Q: Which surface does the binder cover? The target is a bacterial core-binding (CB) domain-containing protein, and the binder is a nanobody.

Target: MKPTEDWIKDWRYGVDPNLEKSVSEGLIEIFKDFWLWANLDTKSKSTQQRYSAALHALGGYLIEQIGNSTIYSGTTQDFLAGYIDAGEGPLIYQDNEGWQNELDTVCRKLYKYLGSQC

Starting nanobody: QLQLVESGGGLVQAGGSLRLSCTASGSSDAMGWFRQGPGKEREFVASIFVRSDFTYYADSVKGRFTISRDNAKNTLYLQMNSLKSEDTAVYYCAAGNSFNFYDNVDHWGKGTRVTVSS

Folding the sequences together gives this model.
Amino acid sequence: MKPTEDWIKDWRYGVDPNLEKSVSEGLIEIFKDFWLWANLDTKSKSTQQRYSAALHALGGYLIEQIGNSTIYSGTTQDFLAGYIDAGEGPLIYQDNEGWQNELDTVCRKLYKYLGSQC
Amino acid sequence: QLQLVESGGGLVQAGGSLRLSCTASGSSDAMGWFRQGPGKEREFVASIFVRSDFTYYADSVKGRFTISRDNAKNTLYLQMNSLKSEDTAVYYCAAGNSFNFYDNVDHWGKGTRVTVSS
């Protein structure tokens, strides 16, 4: 299941709805472009579901951080890159190492994509 | 006080199908199914985010199980096809509001037993 604007409905934290919406729209566009760059439509359903789940959870986490943070300088890409630039994703699944490992794998590929666009 | 009532469990032969239902007394951002087999720990099966219909599945059930929701009836479904003896478990409905639903279930149902005979 590839990224769609419907995902934004799940990412609303409610602290700053206008900023959350703007950043959510930027994230979806990045995720759609990443999906194409990685040729994910050609992969197995199992692989597509792993990437889809990781990106959906990553987006929700990042929007939650807007509500908890005063730092919002730079582009949406800069904001995203700051959470995935250490060779792993943010700690989302504290009690599920397997799901966290899958998230980290997707985030490493996503970070490679972001670097290829500079 | 959110209450969850499961139904639809029973005895079925391997390769068969069964549909579980869960009626909720209120709303939540995410709902899902967990199961506990004989002598095993409770494990995640599937979840759905009710606003977007975004779904997550455990690897062991992908392609065989389908989670869905009827918003008008406030009812969650789990369609289980191609059942295996390994699917024998008590199935629990779950609800919560966290993006990390796997680790953060707020409400549990009492469970419905599914037995898959060979």

A: It covers a mostly helical surface around target D10, H56 and W99, along with the loop from I92 to N96. Numbering is sequential along each chain, with no antibody scheme. Every structure and effect here comes from a computed prediction of the interface, not from measurement.

Q: The first mutant has F to L at position 54 and Y to K at position 56. Is it predicted to bind better?

A: Binder F54 lies against target W7, S52, A53 and H56, while binder Y56 touches target A53 and W99 and hydrogen-bonds to H56. Predicted binding is far worse, with no reliable placement of the nanobody. Losing two aromatic rings probably hollows out the interface, though their effects can't be separated here.

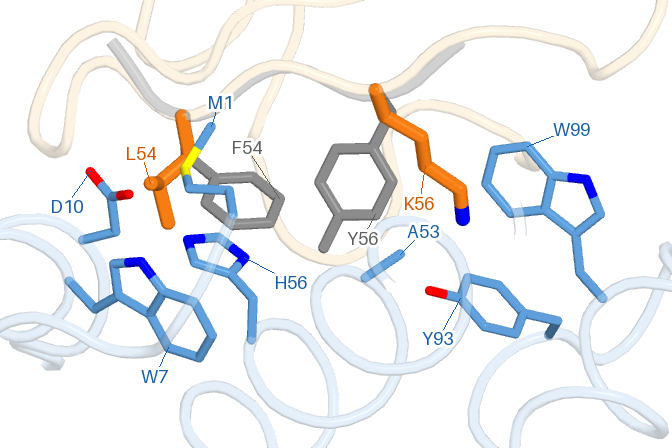
F to L at position 54 and Y to K at position 56 are overlaid on the earlier pose, old side chains gray, new ones orange, and target residues including W7, H56 and W99 blue. Each close-up shows one of several predicted models, with close polar atoms joined by dashes; some don't hold up in repeat predictions, and the text doesn't count them.

Q: Does S to N at position 52, with N to L at position 100, weaken binding?

A: Binder S52 touches target D6 and hydrogen-bonds to D10, and binder N100 bonds to the backbone of target I92. The pair greatly weakens predicted binding and leaves the pose uncertain. Disturbing either polar contact could be responsible.

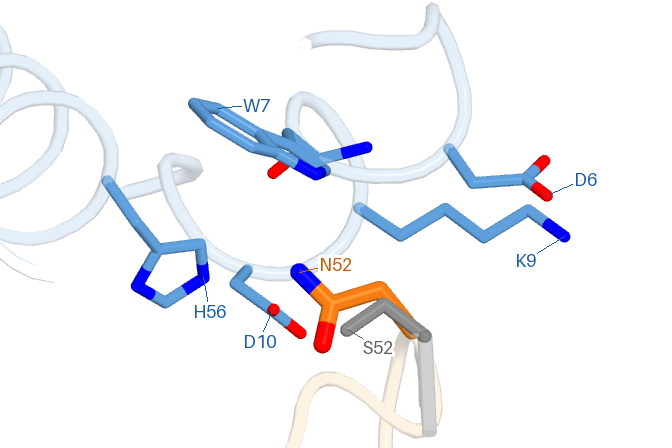
S to N at position 52 is overlaid near target D6 and D10.

Q: Does Y to F at position 56, on its own, reduce affinity?

A: This removes just the hydroxyl from the tyrosine that bonds to target H56. Computed affinity drops sharply, and no dependable pose emerges. The ring alone apparently isn't enough.

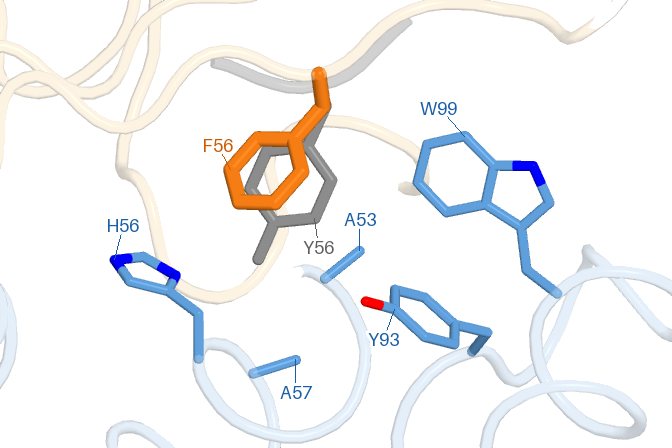
Y to F at position 56 is overlaid near target A53, H56 and W99.

Q: Is the mutant with S to K at position 52 and Y to N at position 56 worth pursuing?

A: It replaces the hydrogen-bond partners of target D10 and H56. It is predicted to bind far worse, with no settled pose. Lysine might complement the nearby aspartates, but its length or the lost ring may outweigh that.

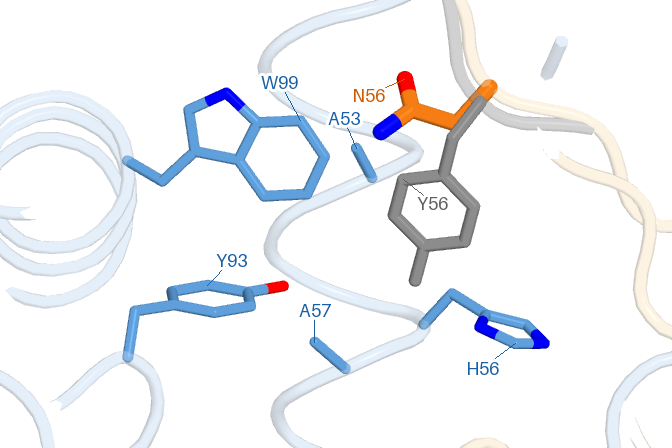
Y to N at position 56 is overlaid near target H56 and W99.

Q: Does S to N at position 52 alone make a stronger binder than the best design so far?

A: That is still the starting design, with its serine against target D6 and D10. The mutant is modelled as far weaker and can't be placed reliably. This edit suffices without the one at position 100, perhaps because an amide is too large here.

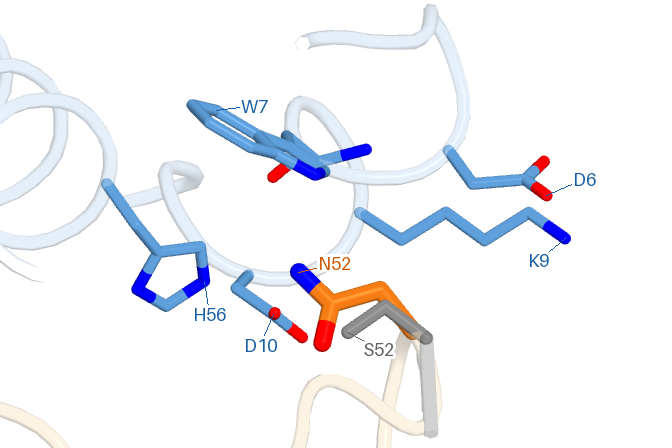
S to N at position 52 is overlaid beside target D6, W7 and D10.

Q: Does the nanobody bind better with R to K at position 51?

A: The arginine rests against target K9. Predicted binding is better with lysine, so this becomes the best design so far. The lysine keeps that contact, while binder S98 and F99 gain contacts with target D10 and R12, respectively. However, binder D103 loses a backbone bond to target D95, and binder D59 nears the like-charged target E102. The slimmer side chain may let the loops settle differently.

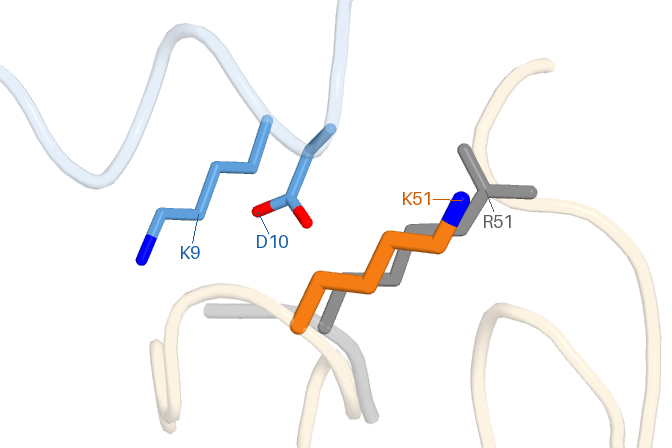
R to K at position 51 is shown with target K9 and D10.

Q: With that lysine carried forward, does F to Y at position 54 weaken binding?

A: The phenylalanine nestles among target W7, S52, A53 and H56. Tyrosine weakens predicted binding severely, leaving no trustworthy pose. The pocket may have little room for a hydroxyl.

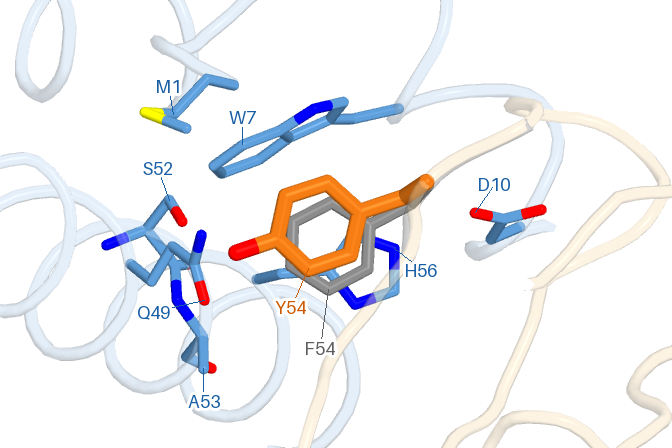
F to Y at position 54 is overlaid among target W7, S52, A53 and H56.

Q: Do S to R at position 52 and Y to N at position 56 reduce affinity?

A: The serine still meets target D6 and D10. The tyrosine now touches target Q49, A53 and W99 without its bond to H56, so that bond can't be its whole value. Expected affinity falls steeply and the pose is unresolved, plausibly through crowding at 52, lost packing at 56, or both.

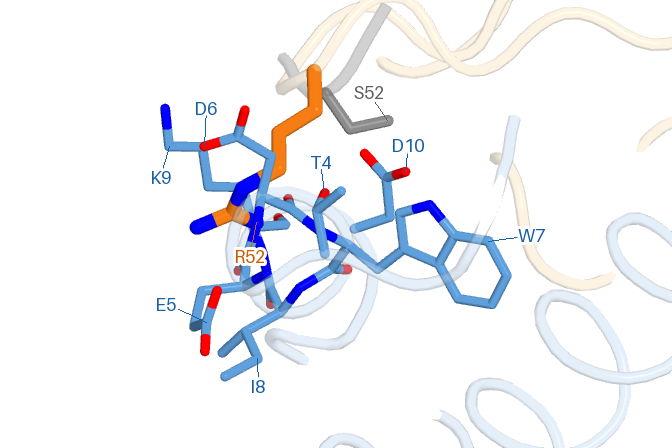
S to R at position 52 is overlaid near target D6, K9 and D10.

Q: Is F to K at position 49 worth pursuing?

A: Binder F49 leans on target D10 and H56. The mutant is predicted to bind far worse, with no clear placement. A flexible, charged chain probably can't replace the flat ring, even beside an aspartate.

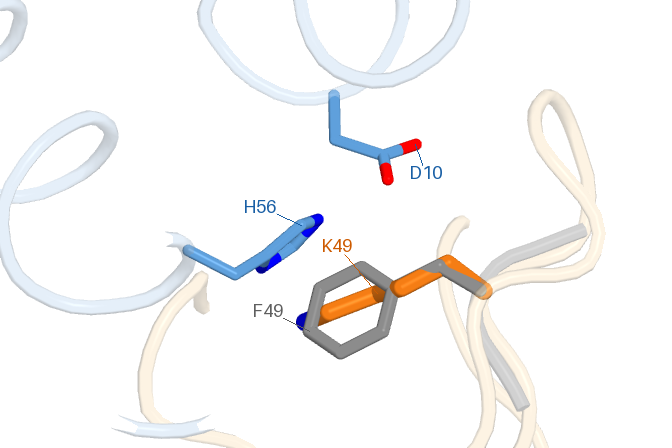
F to K at position 49 is shown with target D10 and H56.

Q: Does F to W at position 49 give a stronger binder?

A: It enlarges that same ring beside target D10 and H56. Predicted binding is about equivalent, so phenylalanine stays. Tryptophan keeps both contacts, suggesting that an aromatic face is what matters. Elsewhere, binder N100 gains contacts with target I92 and Y93, while binder D59 loses its salt bridge to target R50.

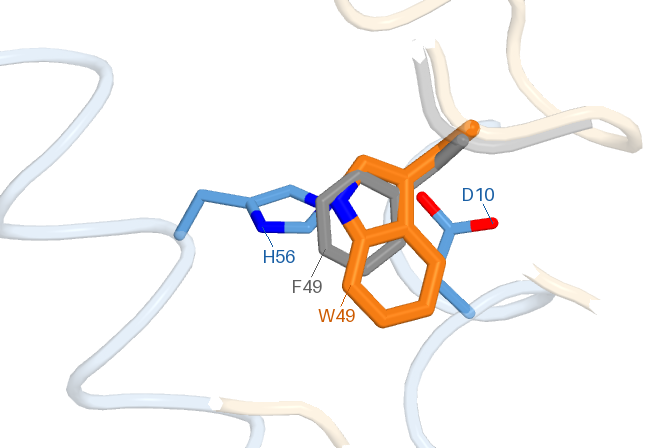
F to W at position 49 is shown with target D10 and H56.

Q: Is binding better with S to N at position 52 plus F to Y at position 99?

A: The serine bonds to target D10, and binder F99 touches target W11, R12, Y13, G60 and E64. Modelled binding is far worse, without a credible pose. The asparagine was damaging alone, so this says little about position 99.

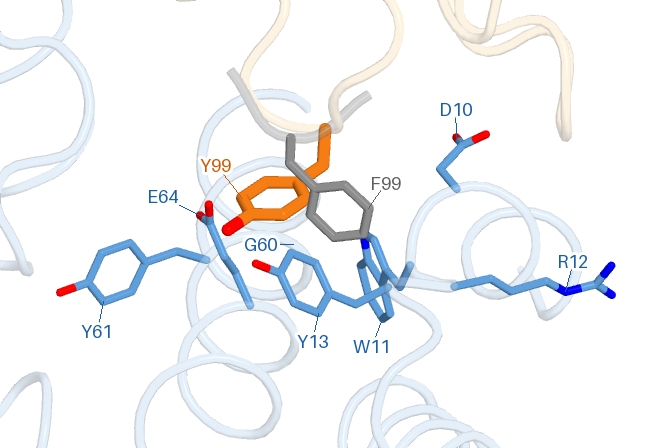
F to Y at position 99 is overlaid near target R12, G60 and E64.

Q: Does F to P at position 54 weaken binding?

A: This removes the ring between target W7 and H56. Predicted binding weakens greatly, and the placement is uncertain. Proline probably underfills the pocket and may distort the backbone.

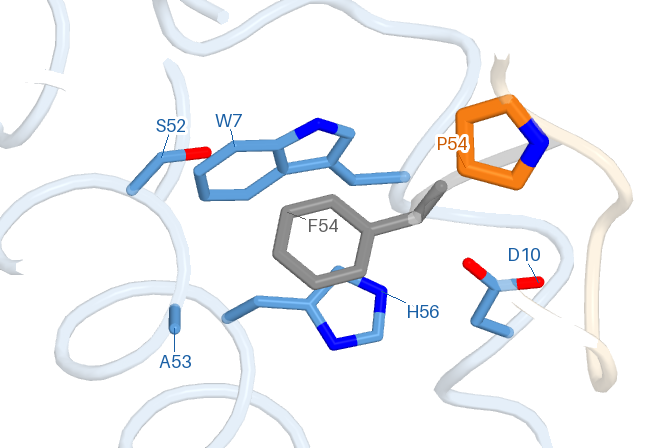
F to P at position 54 is shown with target W7, A53 and H56.

Q: Does D to G at position 53 reduce affinity?

A: Binder D53 has no lasting contact with the target. Computed affinity increases, making this the best design so far. Glycine has no lasting contact either, but binder Y56 gains hydrogen bonds to target H56 and the A53 backbone, while binder D59 loses its salt bridge. Glycine may ease the turn between binder S52 and F54, or removing a negative charge near an acidic patch may help.

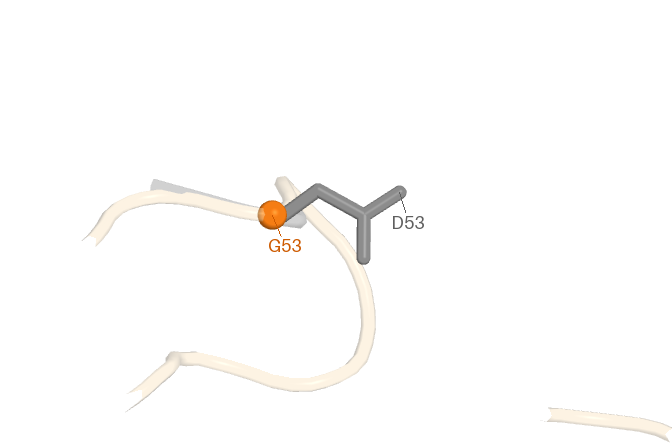
D to G at position 53 is shown, with no target residue close enough to draw.

Q: Is the mutant with F to Y at position 99 and Y to P at position 102 worth pursuing?

A: Binder F99 now touches target G60, Y61, E64 and I92, and binder Y102 touches target N96 and W99. The mutant is predicted to bind better, and both edits carry forward. The new tyrosine keeps the same partners, while proline retains only target W99. Binder D103 gains contact with target Y93, and the binder Y57 backbone bonds to target Q49, though binder Y56 loses its hydrogen bonds. Proline may stiffen the loop, but neither edit can take sole credit.

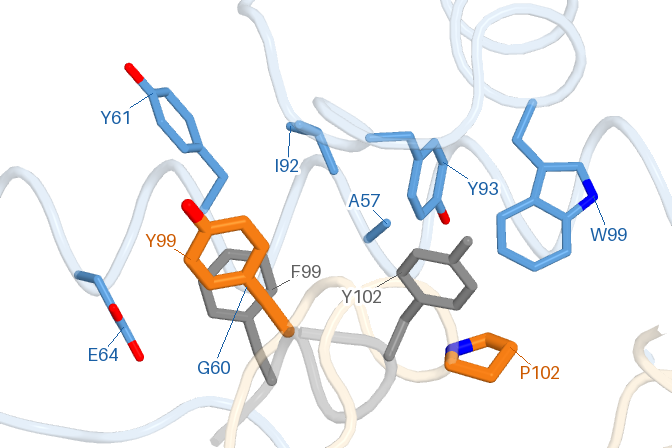
F to Y at position 99 and Y to P at position 102 are shown with target Y61, E64, I92 and W99.

Q: Does D to H at position 103 make a stronger binder than that?

A: Binder D103 touches target Y93, D95 and W99 and hydrogen-bonds to the backbone of Q94, D95 and N96, despite sharing D95's charge. The mutant is predicted to be weaker. Histidine touches only target I92 and Y93, so those backbone bonds seem worth more than relieving the repulsion.

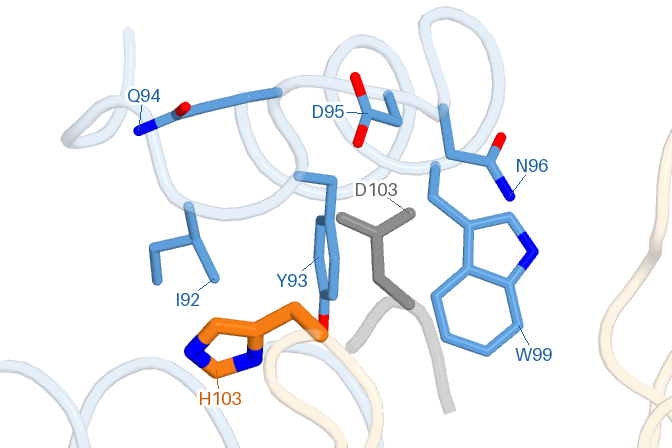
D to H at position 103 is shown with target I92 through N96 and W99.

Q: Does the nanobody bind better with K to R at position 51?

A: The lysine rests on target K9. Restoring arginine makes predicted binding far worse. Arginine touches the same residue, while binder N100 loses its bond to target I92. This agrees with the earlier preference for lysine, but the contacts don't explain the size of the drop.

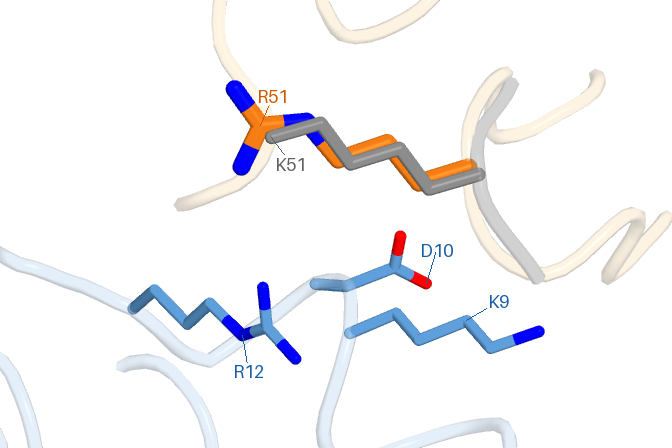
K to R at position 51 is shown with target K9, D10 and R12.

Q: Do F to Y at position 54 and N to Y at position 100 weaken binding?

A: Binder F54 fills its pocket by target W7 and H56, and binder N100 touches target I92 and Y93, bonding to the I92 backbone. Predicted binding weakens greatly, and the pose shifts. Binder Y54 bonds to target S52 and the A53 backbone, and binder Y100 to target E64. These bonds apparently don't compensate for the altered fit. Tyrosine at 54 was harmful alone, so the effect at 100 is unclear.

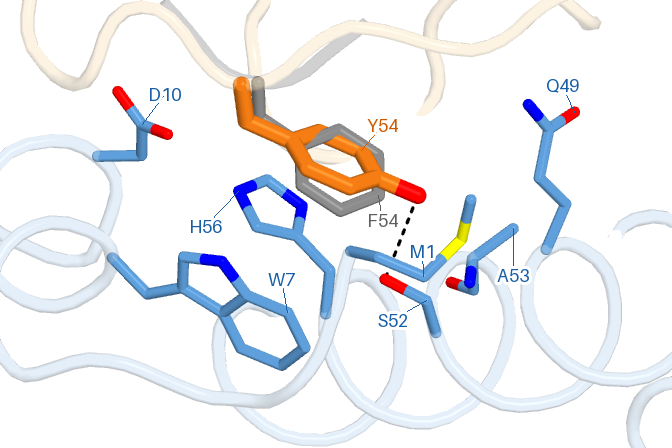
F to Y at position 54 is shown with target W7, S52, A53 and H56.

Q: Which design comes out best overall?

A: The one with R to K at position 51, D to G at position 53, F to Y at position 99 and Y to P at position 102. It is predicted to bind far better than the start, with a confidently modelled interface.

Final nanobody: QLQLVESGGGLVQAGGSLRLSCTASGSSDAMGWFRQGPGKEREFVASIFVKSGFTYYADSVKGRFTISRDNAKNTLYLQMNSLKSEDTAVYYCAAGNSYNFPDNVDHWGKGTRVTVSS

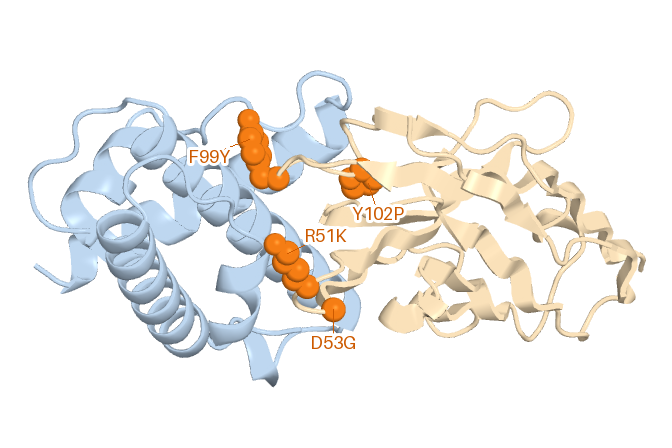
The final complex shows the target in pale blue, the binder in pale orange and the changed side chains as orange spheres.

Q: What does this target want from a binder?

A: The predictions favor aromatic rings around target A53 and H56: phenylalanine at binder position 54, tyrosine at 56, and phenylalanine or tryptophan at 49. Beside them, they favor a small serine at 52 bonding to target D10, lysine at 51 and glycine at 53. Aspartate at binder position 103 grips the target loop's backbone, as does asparagine at 100, though that residue is never edited alone. Tyrosine at 99 and proline at 102 are favored as a pair.

The predictions argue against larger residues at 52, arginine at 51, histidine at 103, and losing the aromatic rings at 49, 54 or 56. Even one hydroxyl, added at 54 or removed at 56, carries a large predicted cost.